The starting design is a 113-residue nanobody against a bacterial DUF3303 domain-containing protein. It sits on a mostly helical patch of the target, using all three CDRs and a little of its framework.

Target sequence: MQFMLTWTLHPETFEEALQYFSQLTPEDDREQLGESVTLVGRWNDLVSRTGVAILESDDVSAVNDFCLKWTNVCDMKITPVMNDEKVRALGKSRS

Starting nanobody: QVQLQESGGGLVQPGGSLRLSCAASGTESLSDFVGWYRQAPGKERELVASIVSTSRRVYAESVEGRFTISRDNVKNTLYLQMNSLKPEDTAMYYCRDLLSGSWGQGTQVTVSS

This is the structural model for those sequences.
């Protein structure tokens, strides 16, 4: 199941959070997400202090647990989403 | 919320060693994103060392190989082992918990002959 994660970093901690993020590796990302959550892709808009990621997981609690670690430094939203394959399959089943 | 208290600073000769401690108290434990900063007179506060995951430690280039950051989750304490100290390491050292937003009050380290 895929989730779109969107966030806005709080201005007062933005520079510090950026410095911490700059020190992370993909291995660190995997450890922070845990075994049940996979990062499909992540993009940052540093000028607006925002970003978007696509996460894959069958465990909504694990997705939320990861996000809740960050709530002091950013505002976040989690939205269930479907890739093209699933959308097309759903569309075919409706006819 | 986490309250942080540093200790272990002092006056030491060049080449000496010190171990800084940061005890966390209150109702919450140290978060996953913790570190040590320092500020020398007339300079900006700089990151010295951080723990960014359960196994990853990151160091400023100026201290790599000489300083070791560690944590003891049972004692809820963050440590900085400082070896081969130089006069350039003279600064106020601060404990930081990024995700809780907490800073310690600082402990002074002075390296002079």
């Amino acid at each position: 199941m895929q989730f779109m994660l969107t966030w806005t970093l709080h201005p007062e901690t933005f520079e510090e959070a950026l410095q911490y993020f700059s020190q992370l590796t993909p291995e660190d990302d995997r450890e922070q997400l845990g075994e049940s959550v996979t990062l499909v892709g992540r993009w940052n808009d540093l000028v607006s202090r925002t970003g978007v990621a696509i996460l894959e997981s069958d465990d909504v609690s694990a997705v939320n647990d990861f996000c809740l670690k960050w709530t002091n430094v950013c505002d976040m939203k989690i939205t269930p989403v479907m890739n093209d394959e699933k959308v097309r399959a759903l569309g075919k089943s409706r006819s | 919320q986490v309250q942080l208290q540093e200790s272990g600073g002092g006056l030491v000769q060049p080449g000496g060693s010190l171990r800084l401690s940061c005890a966390a108290s209150g109702t919450e434990s140290l978060s996953d994103f913790v570190g040590w900063y320092r500020q020398a007179p007339g300079k900006e506060r700089e990151l010295v060392a951080s723990i960014v995951s359960t196994s990853r430690r990151v160091y400023a280039e100026s201290v790599e190989g000489r300083f070791t950051i560690s944590r003891d989750n049972v004692k809820n304490t963050l440590y900085l082992q400082m070896n081969s100290l130089k006069p350039e390491d003279t600064a106020m050292y601060y404990c930081r918990d990024l995700l809780s937003g907490s800073w310690g009050q600082g402990t002074q380290v002075t390296v002079s002959s």

Numbering runs sequentially along each chain and follows no antibody scheme. In CDR1, Asp32 forms a salt bridge with target Lys69, and Phe33 lies against target Tyr20, Gln32 and Trp70. CDR2 covers the target from Tyr20 to Gln32, including the acidic Asp28 and Glu31. Framework Tyr37 and CDR3 Arg96 both engage target Glu16, while CDR3 Leu98 and Leu99 meet the target's Tyr20 and Trp70, respectively. Every structure and binding change here comes from a computational prediction, with nothing measured.

The first mutant changes binder Val58 to Ser, at a CDR2 position where valine rests against target Gln23. The thing to know about this substitution is that it is predicted to weaken the interaction with the target. The mutant cannot be placed reliably, so its contacts are unknown. Serine is smaller and more polar, and may cover the glutamine side chain less well. The starting design remains the current lead.

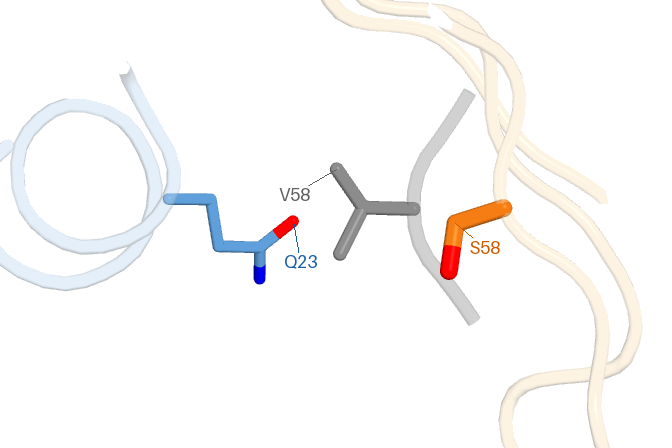
Val58 to Ser beside target Gln23, with the old side chain in gray, the new one in orange and the target in blue. Throughout, dashed lines are the polar contacts of just the one model drawn; the text follows the consensus of the predictions, so the two can differ.

In CDR3, Leu99 to Ile alters a residue that lies against target Lys69 and Trp70 and makes a backbone hydrogen bond to target Asn72. The predicted consequence is weakened binding. There is no dependable structure to inspect, but the two side chains are isomers, which suggests that shape matters here. Isoleucine branches right next to the backbone and may not reach the same surface.

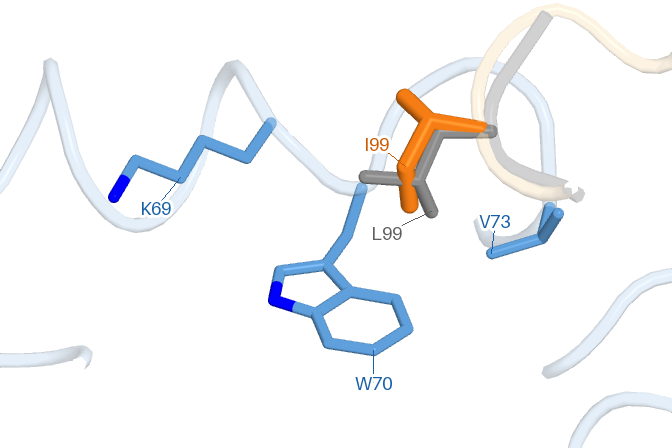
Leu99 to Ile, with target Lys69, Trp70 and Val73.

Next door, binder Leu98 to Arg puts a positive charge where leucine touches target Glu16 and Tyr20. This mutant's affinity is estimated to be lower than that of the current lead. Its binding geometry is uncertain. Arginine could in principle pair with the glutamate, but partly burying a charge in place of a hydrophobic contact probably costs more than it returns.

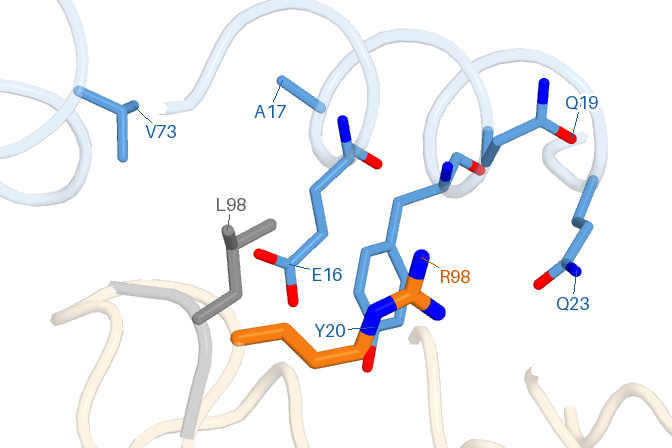
Leu98 to Arg laid onto the earlier design's pose, near target Glu16, Ala17, Tyr20 and Val73.

Arg56 to Lys swaps one basic residue for another in CDR2, where the arginine leans on target Asp28 and forms a salt bridge with it. This mutant is expected to bind on par with the current lead. Lysine keeps those interactions and adds a hydrogen bond to the backbone of target Gln23, while binder Ser50 loses its own hydrogen bond to that residue. The gain and loss may roughly cancel, and the substitution is not carried forward.

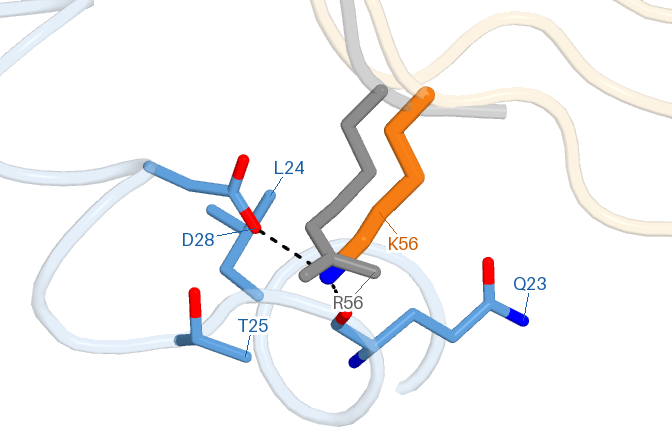
Arg56 to Lys, with target Gln23, Leu24, Thr25 and Asp28.

Binder Leu99 to Trp brings a large aromatic ring to the CDR3 position that contacts target Lys69, Trp70 and Asn72. What the prediction says about this substitution is that it weakens the interaction. No trustworthy pose emerges, though a plausible reading is that the rigid indole is too bulky for a spot that accommodates leucine.

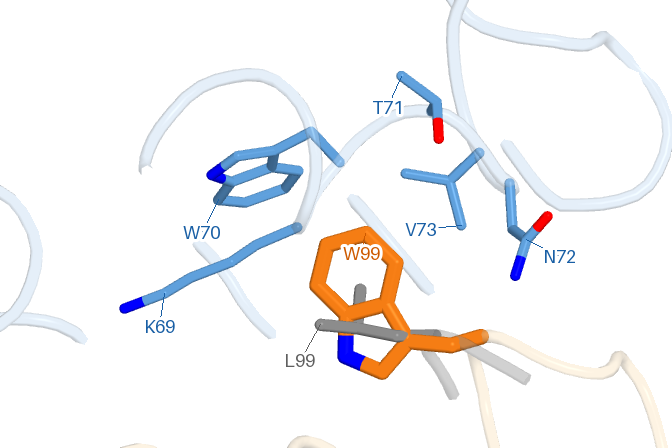
Leu99 to Trp, with the target stretch from Lys69 to Val73.

Binder Leu98 to Ile moves the branch point of the side chain lying against target Glu16 and Tyr20. The computed consequence is weaker binding. The new contacts cannot be read with confidence. Since size and hydrophobicity hardly change, the likely cause is that a beta-branched residue fits this part of CDR3 less well.

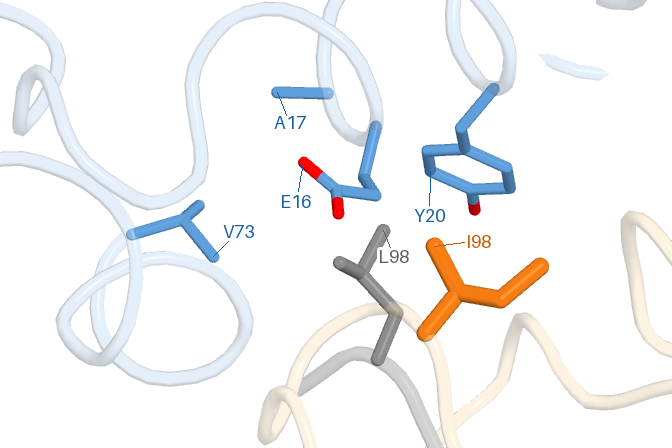
Leu98 to Ile, with target Glu16, Ala17, Tyr20 and Val73.

Back in CDR2, Arg56 to Glu reverses the charge of the residue paired with target Asp28. Affinity is estimated to be far lower than that of the current lead. Although the complex is too uncertain to show it, electrostatics offers a ready explanation: the salt bridge would be gone, and a carboxylate would face an already acidic part of the target.

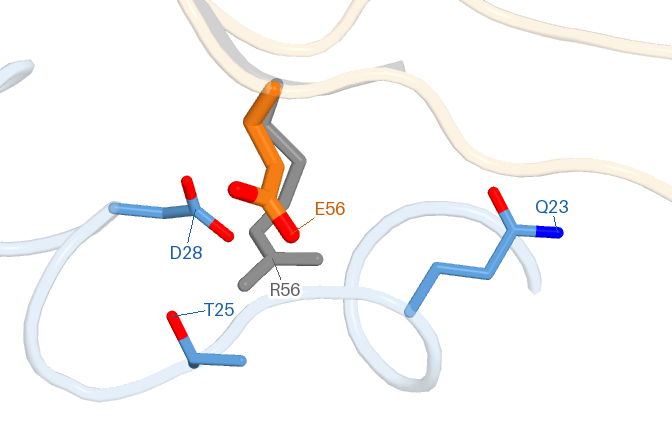
Arg56 to Glu laid onto the earlier design's pose, with target Gln23, Thr25 and Asp28.

Ser50 to Val replaces a small CDR2 residue that touches target Tyr20 and hydrogen bonds to target Gln23. The mutant is expected to bind more weakly than the current lead, which is still the starting design. Its placement on the target is unresolved. Valine cannot make the side-chain hydrogen bond, but the Lys56 mutant loses that bond at no net cost, so extra bulk beside the target's tyrosine may matter more.

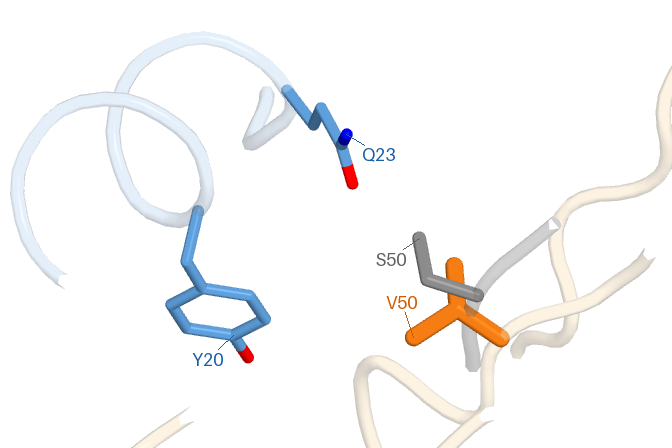
Ser50 to Val, with target Tyr20 and Gln23.

Binder Arg56 to Asn puts a short, neutral amide in place of the long side chain that forms the salt bridge to target Asp28. The thing to know here is that the modelled interaction gets stronger. Asparagine hydrogen bonds to target Asp28 and to the backbone of target Gln23. The interface also shifts, so that binder Val52 now touches target Gln23 and binder Leu98 reaches target Thr13 and Ala17. Binder Ser50 gives up its hydrogen bond to target Gln23, and binder Val52 its backbone hydrogen bond to target Gln32.

Position 56 apparently does not need a positive charge, even though it tolerates glutamate badly. Lysine reaches the same target residues without a benefit, so the shorter side chain may be what lets the nanobody settle better. The Asn56 mutant becomes the current lead.

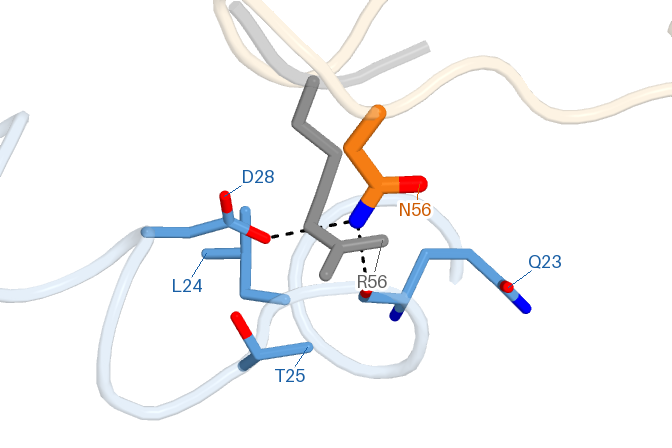
Arg56 to Asn, with target Gln23, Leu24, Thr25 and Asp28.

Ser53 to Gly removes a CDR2 side chain that, in the current lead, sits against target Asp28 and hydrogen bonds to it. The predicted consequence is greatly weakened binding. No reliable arrangement of the complex is available. Glycine has no hydroxyl to offer the aspartate and also makes a loop more flexible, and either effect could contribute.

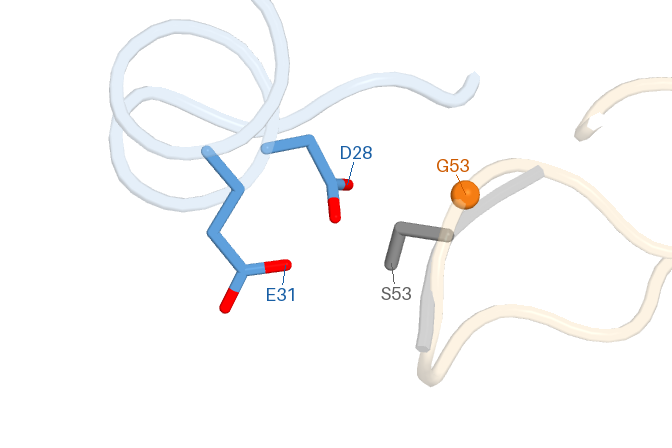
Ser53 to Gly, with target Asp28 and Glu31.

Binder Leu98 to Phe places an aromatic ring where leucine now contacts target Thr13, Glu16, Ala17, Tyr20 and Val73. This mutant's affinity is estimated to be higher than that of the current lead. Phenylalanine touches the same residues. Elsewhere, binder Asp32 gains a hydrogen bond to target Gln32, binder Val52 comes away from target Gln23, and binder Arg96 stops packing against target Glu16 while keeping the salt bridge.

The ring probably fills this largely nonpolar site more completely, without the charge of arginine or the early branch of isoleucine. Phe98 joins Asn56 in the current lead.

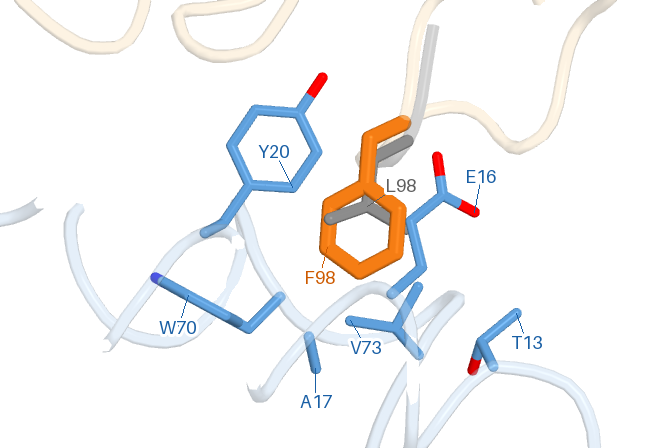
Leu98 to Phe, with target Thr13, Glu16, Ala17, Tyr20, Trp70 and Val73.

Binder Ser53 to Thr keeps the hydroxyl that bonds to target Asp28 and adds a methyl group. The mutant is expected to show weaker binding than the current lead. Threonine hydrogen bonds to target Asp28 and Glu31 and lies against target Asp28 and Gln32, but the neighbouring binder Thr54 loses its backbone hydrogen bond to target Glu31. The methyl may nudge the loop out of position, so that added contacts at one residue come at the expense of the overall fit.

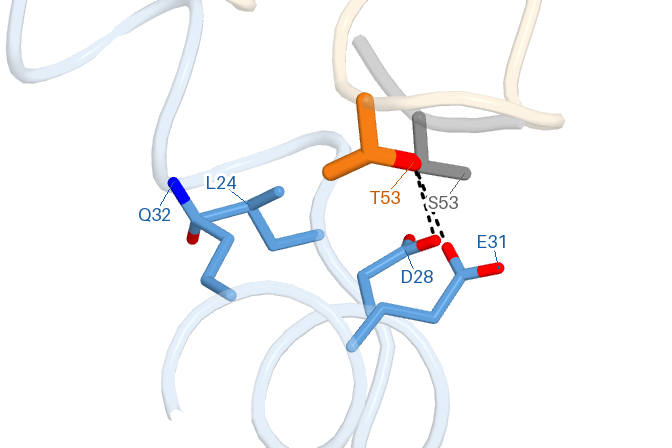
Ser53 to Thr, with target Leu24, Asp28, Glu31 and Gln32.

Gly101 to Leu adds a side chain at a CDR3 position that has no consistent contact with the target. The point about this substitution is that it is predicted to strengthen the interaction. Leucine reaches over to rest on target Asn72. It likely extends the buried surface at the edge of the interface, and replacing glycine may also steady the loop. The current lead now carries Asn56, Phe98 and Leu101.

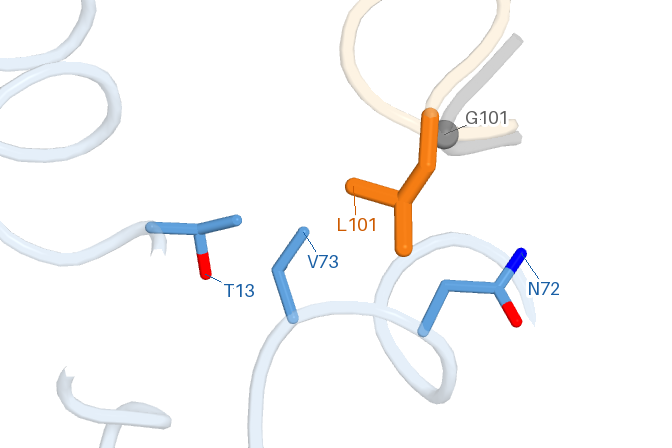
Gly101 to Leu, with target Thr13, Asn72 and Val73.

Binder Ser53 to Pro exchanges the residue hydrogen bonded to target Asp28 for a rigid ring. The modelled consequence is weakened binding. Proline contacts target Gln32 instead, and binder Thr54 switches to touching and hydrogen bonding with target Asp28, leaving its backbone and side-chain bonds to target Glu31. The salt bridge between binder Asp32 and target Lys69 also disappears. Proline cannot donate a hydrogen bond, and the rearranged network seems to be a poor replacement.

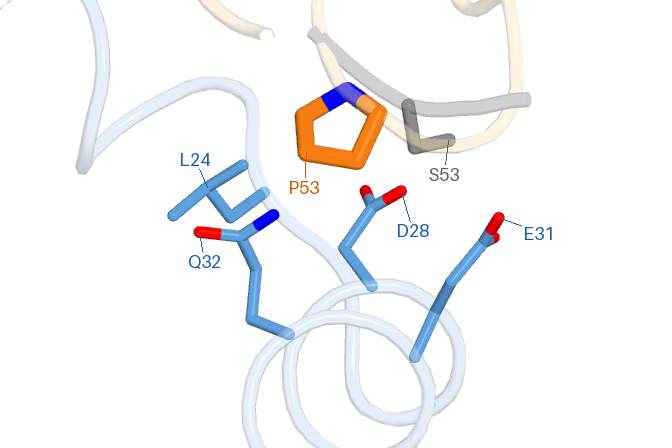
Ser53 to Pro, with target Leu24, Asp28, Glu31 and Gln32.

Val52 to Pro changes the CDR2 residue that nestles against target Tyr20 and Leu24. The estimated affinity is lower than that of the current lead. Proline only grazes target Gln23, Leu24 and Gln32. Binder Ser50 recovers its hydrogen bond to target Gln23, but that apparently does not make up for the lost hydrophobic packing.

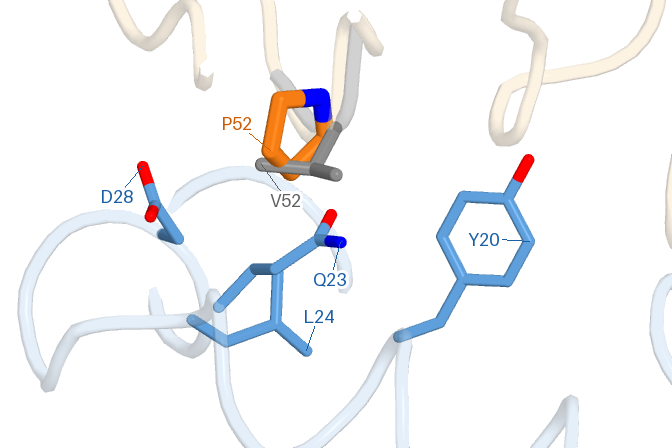
Val52 to Pro, with target Tyr20, Gln23, Leu24 and Asp28.

Binder Leu99 to Thr puts a smaller, polar residue where leucine lies on target Trp70 and makes a backbone hydrogen bond to target Asn72. This mutant is expected to bind far more weakly than the current lead. The backbone bond survives, but the contact with the tryptophan does not. Binder Phe33 also loses target Leu24, and target Thr13 now touches binder Leu101 in place of Phe98. Taken with the isoleucine and tryptophan mutants, this suggests that leucine's particular fit against target Trp70 helps seat the wider interface.

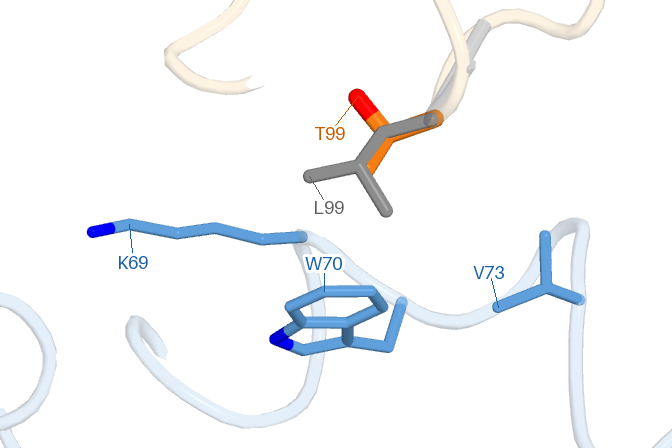
Leu99 to Thr, with target Lys69, Trp70 and Val73.

The best design overall combines Arg56 to Asn, Leu98 to Phe and Gly101 to Leu. It is predicted to bind far better than the starting nanobody, and its interface is modelled with confidence.

Final nanobody: QVQLQESGGGLVQPGGSLRLSCAASGTESLSDFVGWYRQAPGKERELVASIVSTSNRVYAESVEGRFTISRDNVKNTLYLQMNSLKPEDTAMYYCRDFLSLSWGQGTQVTVSS

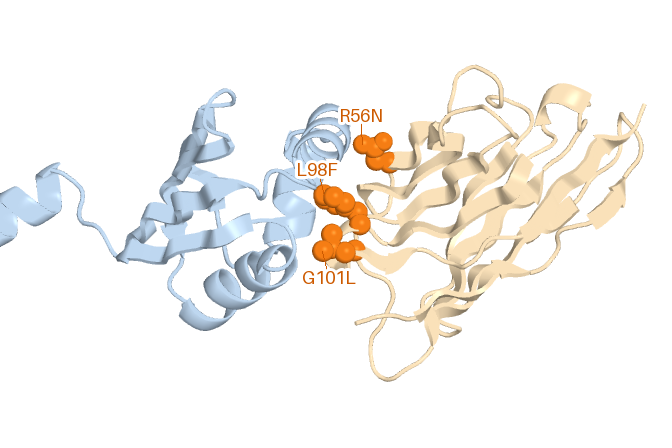
The whole final complex, with the target in pale blue, the binder in pale orange and the side chains that differ from the start as orange spheres.

For this target, the predictions favor well-fitted hydrophobic side chains in CDR3. That means phenylalanine at binder position 98 against target Ala17, Tyr20 and Val73, leucine at 99 against target Trp70, and leucine at 101 against target Asn72. In CDR2 they favor compact, neutral hydrogen bond donors facing target Asp28, namely Ser53 and Asn56, along with valines at 52 and 58 for packing and a small serine at 50. Binder Asp32, Phe33, Tyr37, Thr54 and Arg96 also contribute contacts, though no mutant tests them.

The predictions argue most strongly against glutamate at binder position 56, glycine at 53 and threonine at 99. They also disfavor proline at 52 or 53, arginine at 98, tryptophan at 99, serine at 58, and the beta-branched replacements tried at 50, 53, 98 and 99, however conservative those may look.